Side-chain replacements in a nanobody against a putative transcriptional regulator

The target is a putative transcriptional regulator from Actinomycetes.

Target sequence: MISAESTVTSAAERRKGHKPHPPARRSWLNFRWTHGERVDVAKLGELERAVMEVLWARAEPATVRAVHEELSDRDLAYTTVMTVLTRLAAKGVVRRKRSGRAWLYAPAATREEYVAELMLEALEMTGDRDSALVRFAQSVTNDEADALRKALERGESP

Starting nanobody, numbered sequentially rather than by an antibody scheme: EVQLVESGGRLVRTGGSLRLSCAASGDTRRIRYVGWFRQAPGKEREVVAEILVGSGLAWHADFVKGRFTISRDNAKNTVYLQMNSLKPEDTAVYYCAAKDSVFARAPYEHWGQGTQVTVSS

The two are predicted to dock like this:
């Protein structure tokens, strides 16, 4: 029987002289799925923000229990905190790693790095970035303008 | 546009050490994350380590924990992968990649050509 002709068709995949494509095709498909979800991730809800502030204040990664205890004044269910941390991890705002039988959570970036990302995303929302930047620059304080100037000069290598 | 050039891959014996370098050039100001990836023959590409270039916060895959260390030198626009206690299963093409996002799951947009690391018995 000729069921094996599918195998013959596979042999045509050999292409010579071509630069290797990124070999992370499976990762790429996962990225596409995750990437599509991230369009609205930059904005954190109130509870998500509260959880992130706990994580940013810590020197070390935290368990769900540790975060729950830090938010005890909010009278939250343990499972609510766990759900929020899981959602933040799915958004890529936090990372998690296994330690024994528990998951440890930590921010994927510092607070300031996250805020800078939000500012850049806001800039991406306009079709006229130059005008938005002009308006921003006209609105900053003298101290902010000085800090920005120094940061831009430091990044430049004459 | 951003260009990434890896270097340092070579043949080493089991137990040996290497340091890989990833030099970035072009419009590098927007780069937030740099990662090292590897692909062995017949296997899928996998993440080895990632670093936020601004803060230096770093993450390593469990299979290299304690043996490999990612680091950066922002003055040189260069990210390193120090590889110690090398094993034959570390044999792979190692790729450097960069992205403009602080989100851990965002896609890597800029890729180098790769550098071959071969670990012999």

All structures and outcomes here come from computed predictions of the interface, not from measurements.

Problem 1. The starting binder is the current lead. Its F103, in CDR3, rests against target V41, G92, V93, Y114 and E117. If only variants predicted to bind better are worth making, does F103L qualify?

Solution. It doesn't; predicted binding falls sharply. The variant has no reliable pose. Leucine may cover too little of this largely nonpolar patch, at least with the rest of the binder as it stands.

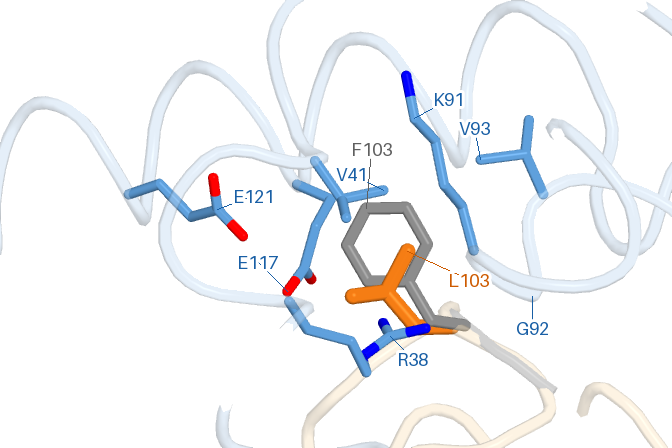
F103L is laid onto the lead's pose near target V41, G92 and V93, with the old side chain gray, the new one orange and target residues blue. In every panel, a dashed line is a polar contact in that particular model; only those that persist from model to model count as bonds in the text.

Problem 2. Binder R29, in CDR1, lies against target L152. Is binding impaired by R29D?

Solution. Yes, severely, according to the prediction, and the binder cannot be placed with confidence. A negative charge near target E156 may be unwelcome.

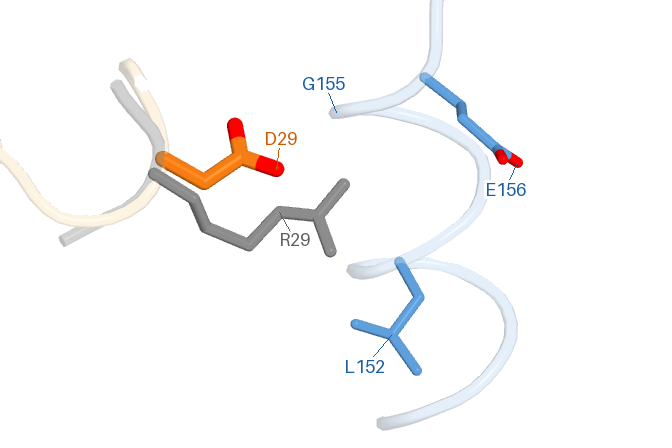
R29D is overlaid on the lead's pose beside target L152, G155 and E156.

Problem 3. Binder Y33, in CDR1, leans on target R95 and hydrogen bonds to it and to the A108 backbone. Binder G54, in CDR2, grazes target E113. What is the call on Y33L/G54E: keep, cut or indifferent?

Solution. Cut; modelled binding is far worse, with no dependable pose. Glutamate may be repelled by target E113, but its effect cannot be separated from the change to leucine.

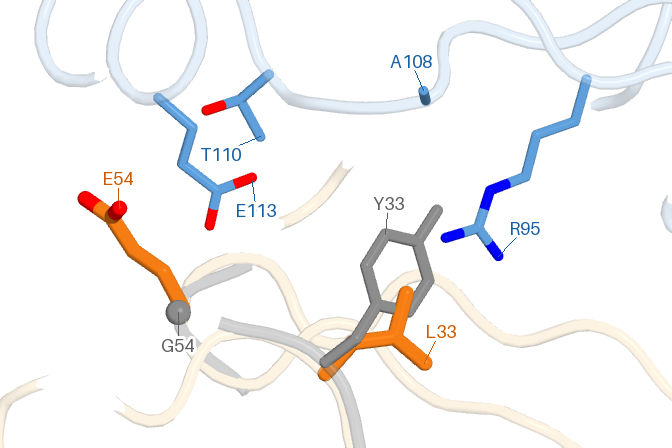
Y33L/G54E is shown with target R95, A108, T110 and E113.

Problem 4. Binder W59, in CDR2, contacts target R95, while binder S101, in CDR3, just reaches target E117. Does W59Y/S101F strengthen the binder's hold?

Solution. No, the predicted hold is weaker, and the new contacts are uncertain. Either a smaller ring at 59 or a bulky nonpolar group beside target E117 could be responsible.

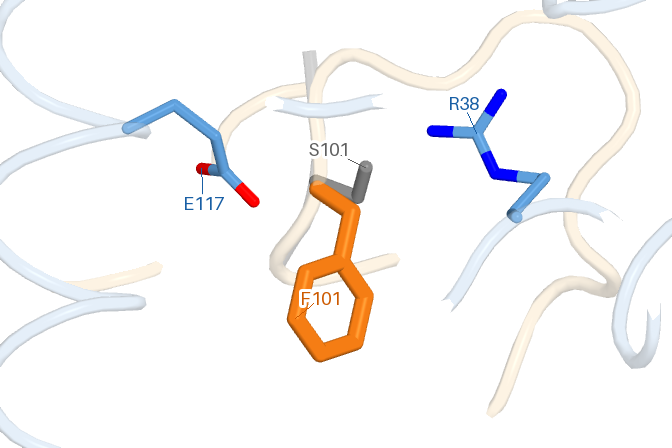
S101F is superimposed on the lead's pose near target R38 and E117.

Problem 5. Binder R105, in CDR3, sits against target A90 and G92. Does R105N qualify as an improvement?

Solution. It qualifies; predicted binding rises greatly, and this variant becomes the current lead. Asparagine keeps the G92 contact and hydrogen bonds to the target backbone at A90. The pose shifts, bringing binder L57 onto target A109. A short amide probably suits this stretch of backbone better than a long, charged side chain.

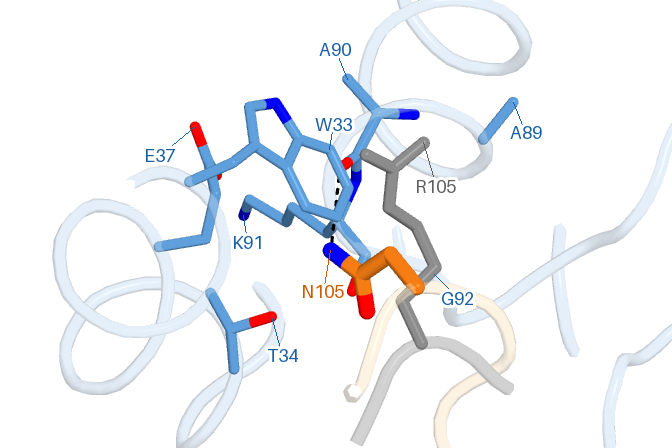
R105N is shown beside target A90, K91 and G92.

Problem 6. Binder P107, in CDR3, has no consistent contact with the target. Does P107N impair binding?

Solution. Yes, the computed loss is large. Asparagine only brushes target W33, and the binder moves, parting its R29 from target G155. A like-charge approach between binder R30 and target R129 also disappears, without rescuing the result. Proline may matter because it restricts the shape of CDR3.

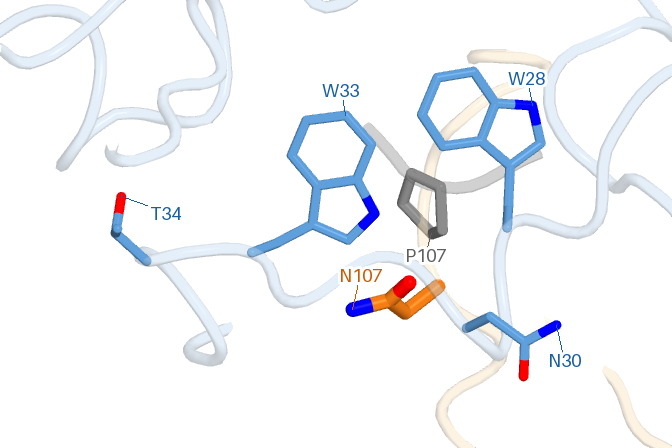
P107N appears with target W28, N30, W33 and T34.

Problem 7. Binder N105 hydrogen bonds to the target's A90 backbone and touches G92. Is N105T one to keep, one to cut, or a matter of indifference?

Solution. Cut; predicted binding is much worse, and no trustworthy pose emerges. Threonine is polar too, but its shorter, branched side chain may not reach the backbone as the amide does.

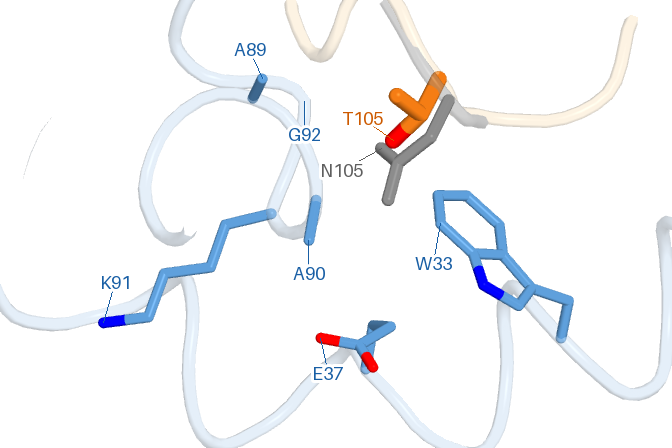
N105T is laid onto the lead's pose near target A90, K91 and G92.

Problem 8. Binder Y33 hydrogen bonds to target R95 and the A108 backbone, and binder L57, in CDR2, rests on target A109. Does Y33I/L57Y tighten the binder's grip?

Solution. No, modelled binding weakens. In a shifted pose, isoleucine hardly reaches target R95, the new tyrosine lies on target T110, and binder R29 leaves target G155. A branched residue at 33 or a larger one at 57 may fit poorly; this step cannot tell which.

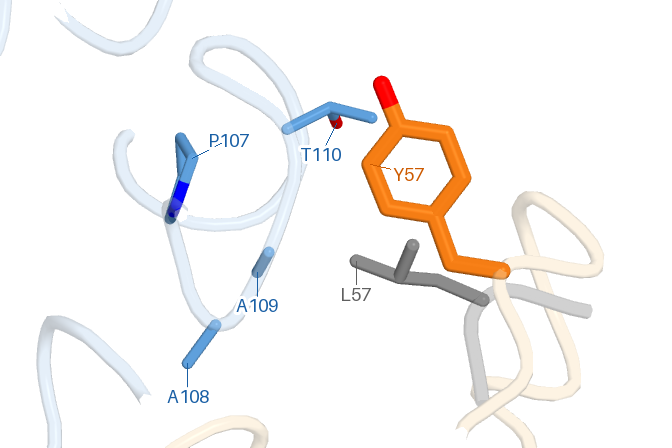
L57Y is shown with target P107, A108, A109 and T110.

Problem 9. The current lead still has Y33, with its hydrogen bonds to target R95 and A108. On a budget reserved for improvements, does Y33A qualify?

Solution. It does; predicted binding goes up, and Y33A joins R105N in the current lead. Alanine makes no lasting target contact, but the binder resettles. Its framework residues F37 and V47 meet target F31 and L29, respectively, and its R29 hydrogen bonds to the target's G155 backbone. Removing bulk seems to allow a fit worth more than the tyrosine's bonds, which leucine and isoleucine may have been too large to permit.

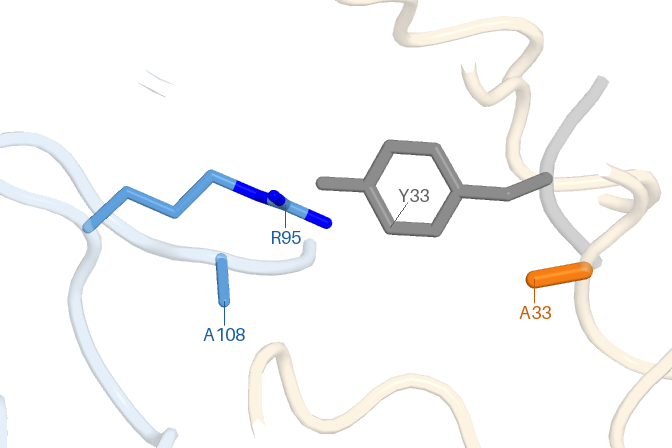
Y33A is shown near target R95 and A108.

Problem 10. Binder A104, in CDR3, touches target G92 and R95 and shares a backbone-to-backbone hydrogen bond with G92. Is binding impaired by A104P?

Solution. Yes, it is predicted to suffer. Proline contacts target G92, R95 and A108, but the hydrogen bond is gone. As the pose shifts, binder F37 and V47 lose target F31, and binder W59 loses target W28. Proline has no backbone NH to donate, which is a likely cause.

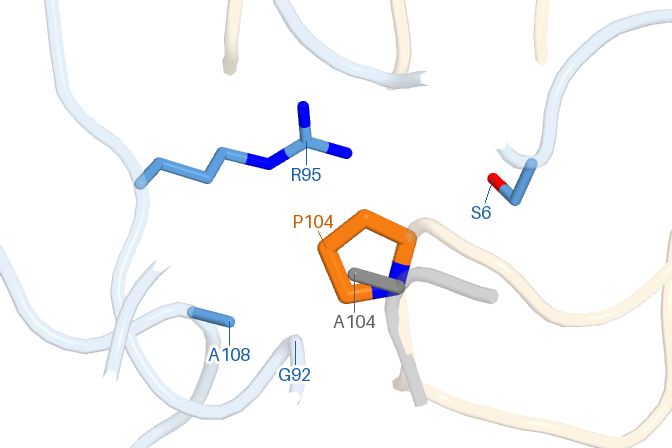
A104P is shown near target G92, R95 and A108, with the old binder laid onto the new pose.

Problem 11. Binder R29 lies against target G155 and hydrogen bonds to the backbone there and at L152. Binder G54 skims target E113. What is the verdict on R29A/G54S: keep, cut or indifferent?

Solution. Indifferent; computed binding is about flat, so the current lead stays. Alanine makes no steady contact, serine settles against target E113, and the backbone of binder V102 gains a hydrogen bond to target E117. Either the arginine's contacts matter little or the gains offset their loss.

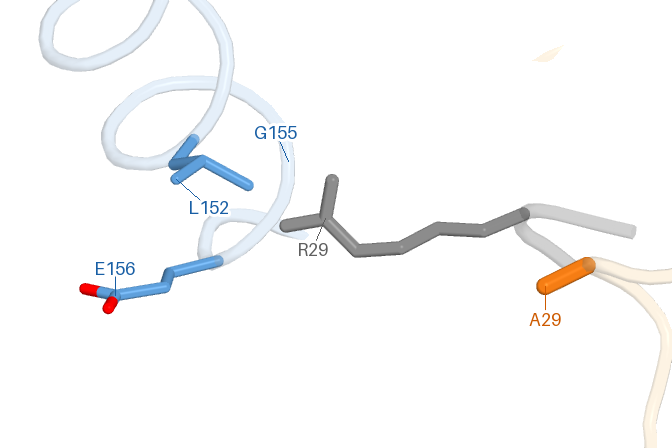
R29A appears beside target L152, G155 and E156.

Problem 12. Binder S55, in CDR2, hydrogen bonds to target E113 through both backbone and side chain. Binder V102, in CDR3, rests on target A109. Does S55H/V102K strengthen binding?

Solution. No, predicted binding is far weaker, and the pose is unresolved. Although lysine might seem suited to the target's nearby glutamates, both replacements add bulk, and one removes a hydrogen-bonding hydroxyl. Either could disrupt the fit.

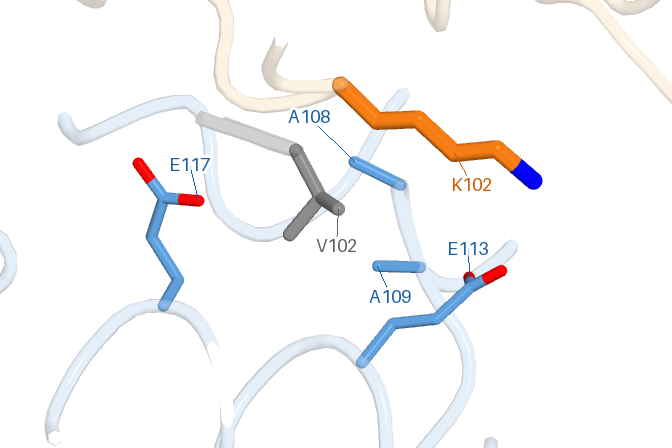
V102K is shown with target A108, A109, E113 and E117.

Problem 13. Binder R29 hydrogen bonds to the target backbone at L152 and G155. Binder N105 now does so at A90 and K91, while touching target G92. Does R29K/N105D earn a place among the improvements?

Solution. It doesn't; modelled binding drops steeply. Lysine retains the bond to G155. Aspartate touches target W28 and G92 and forms a salt bridge with target R32, but loses the backbone bonds. The pose shifts, and binder F37 and V47 lose their hold on the target's L29/F31 patch. Aspartate's inability to donate side-chain hydrogen bonds is a plausible cause, though neither replacement is tested alone.

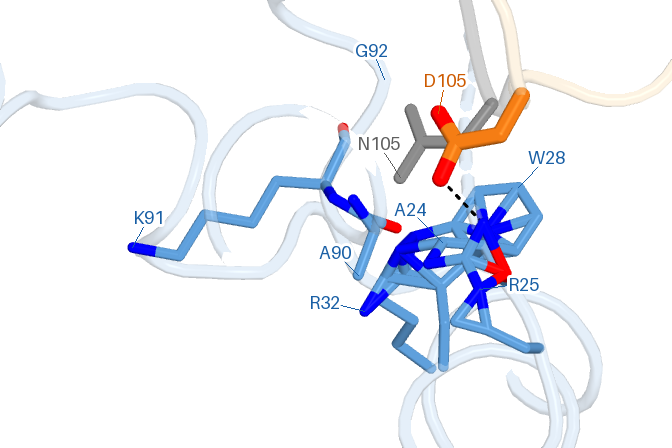
N105D is shown near target W28, R32, A90 and G92, with the old binder overlaid on the new pose.

Problem 14. Binder R32, in CDR1, makes only glancing contact with target E117. Binder F103 lies against target V41, G92, V93, Y114 and E117. Is binding impaired by R32Q/F103L?

Solution. Not at all; it is predicted to improve, and both replacements enter the current lead. Glutamine has no stable target contact, while leucine keeps target V41, G92 and V93. The backbone of binder V102 gains a hydrogen bond to target E117, and binder R29 lets go of target G155. Since F103L alone fares badly in step 1, context evidently matters. R32Q, the earlier replacements or both may make leucine acceptable.

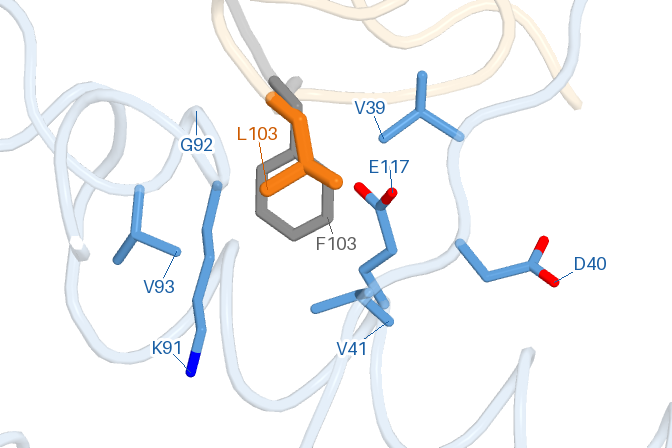
F103L is shown among target V41, G92, V93 and E117.

Problem 15. Binder L52, in CDR2, touches target A109. Binder V102 contacts target A109 and E113, and its backbone bonds to E117. Should L52Y/V102H be kept, cut or treated as neutral?

Solution. Cut; computed binding is far worse. Tyrosine hydrogen bonds to target R95 and lies on A108 and A109, while histidine adds hydrogen bonds to target E117 and the E113 backbone. Yet the pose moves, and binder L103 loses target V93. The larger side chains may push the binder out of a better fit.

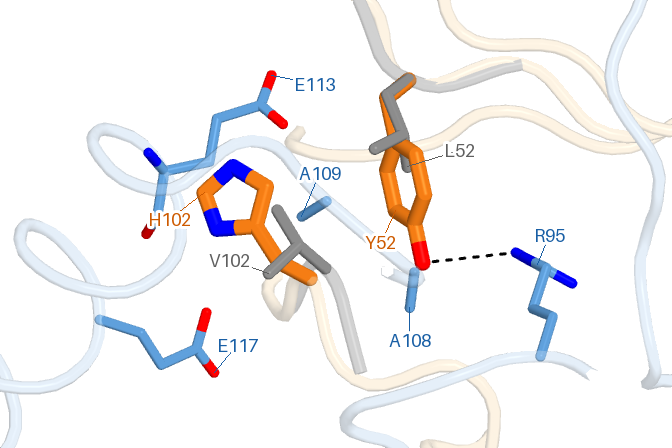
L52Y/V102H is shown near target R95, A109, E113 and E117, with the old binder laid onto the new pose.

Problem 16. Binder V102 still contacts target A109, E113 and E117. Does V102H alone strengthen the hold?

Solution. No, predicted binding weakens, though less than with L52Y added. Histidine keeps valine's contacts and makes the same extra hydrogen bonds as in step 15, in a shifted pose. The contacts do not explain the loss; a compact nonpolar side chain may simply fit better.

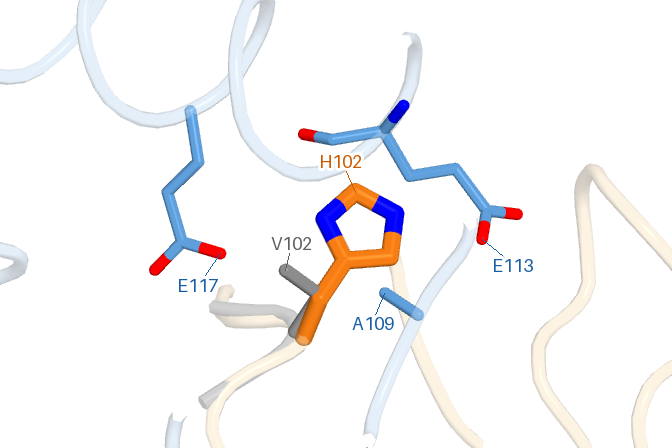
V102H appears with target A109, E113 and E117.

Problem 17. Binder L52 rests against target A109. If only gains justify the expense, does L52S qualify?

Solution. It doesn't; predicted binding goes down. Serine trades the A109 contact for a hydrogen bond to target E113. The binder shifts, its V47 and W59 lose target L29, and its Y108 loses target F31. Leucine probably supplies the nonpolar bulk that steadies the pose, where serine offers too little and tyrosine perhaps too much.

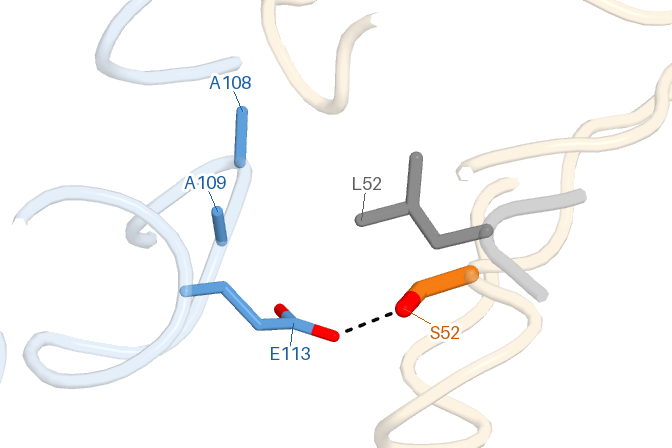
L52S is shown beside target A108, A109 and E113.

The best design overall comes from step 14. It carries R32Q/Y33A/F103L/R105N and is predicted to bind far better than the start, with a confidently modelled interface.

Final sequence: EVQLVESGGRLVRTGGSLRLSCAASGDTRRIQAVGWFRQAPGKEREVVAEILVGSGLAWHADFVKGRFTISRDNAKNTVYLQMNSLKPEDTAVYYCAAKDSVLANAPYEHWGQGTQVTVSS

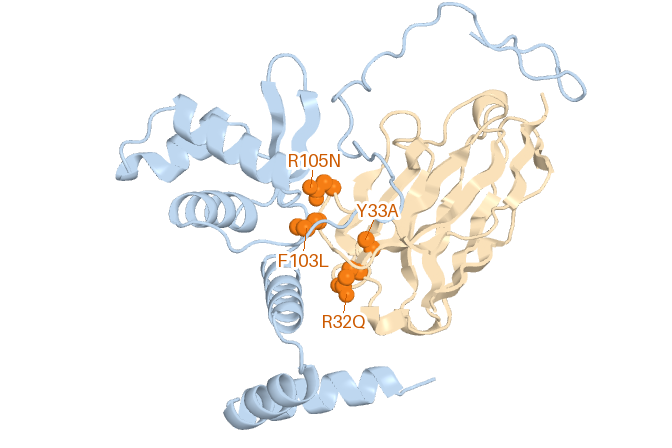
The whole final complex is shown with the target pale blue, the binder pale orange and the side chains that differ from the start as orange spheres.

The predictions favor a binder whose CDR3 fits closely around target G92. That means an amide at 105 to bond with the target's A90 backbone, alanine at 104 with its backbone NH free, a compact valine at 102, and proline at 107. Position 103 is nonpolar against target V41 and V93, with leucine favored only in the company of the other retained replacements.

In CDR2, the favored design sets L52 and L57 against target A109, pairs E50 with target R95 in a salt bridge, and hydrogen bonds S55 to target E113. A small residue at binder position 33 appears to let framework F37 and V47 reach the nonpolar patch at target L29 and F31.

The predictions disfavor aspartate at binder position 29, serine at 52, histidine at 102, proline at 104, threonine at 105 and asparagine at 107. Acidic residues at 54 and 105 and tyrosine at 52 are also suspect, though seen only in pairs. Against this target, an added hydrogen bond or salt bridge does not appear to make up for disturbing the surrounding fit.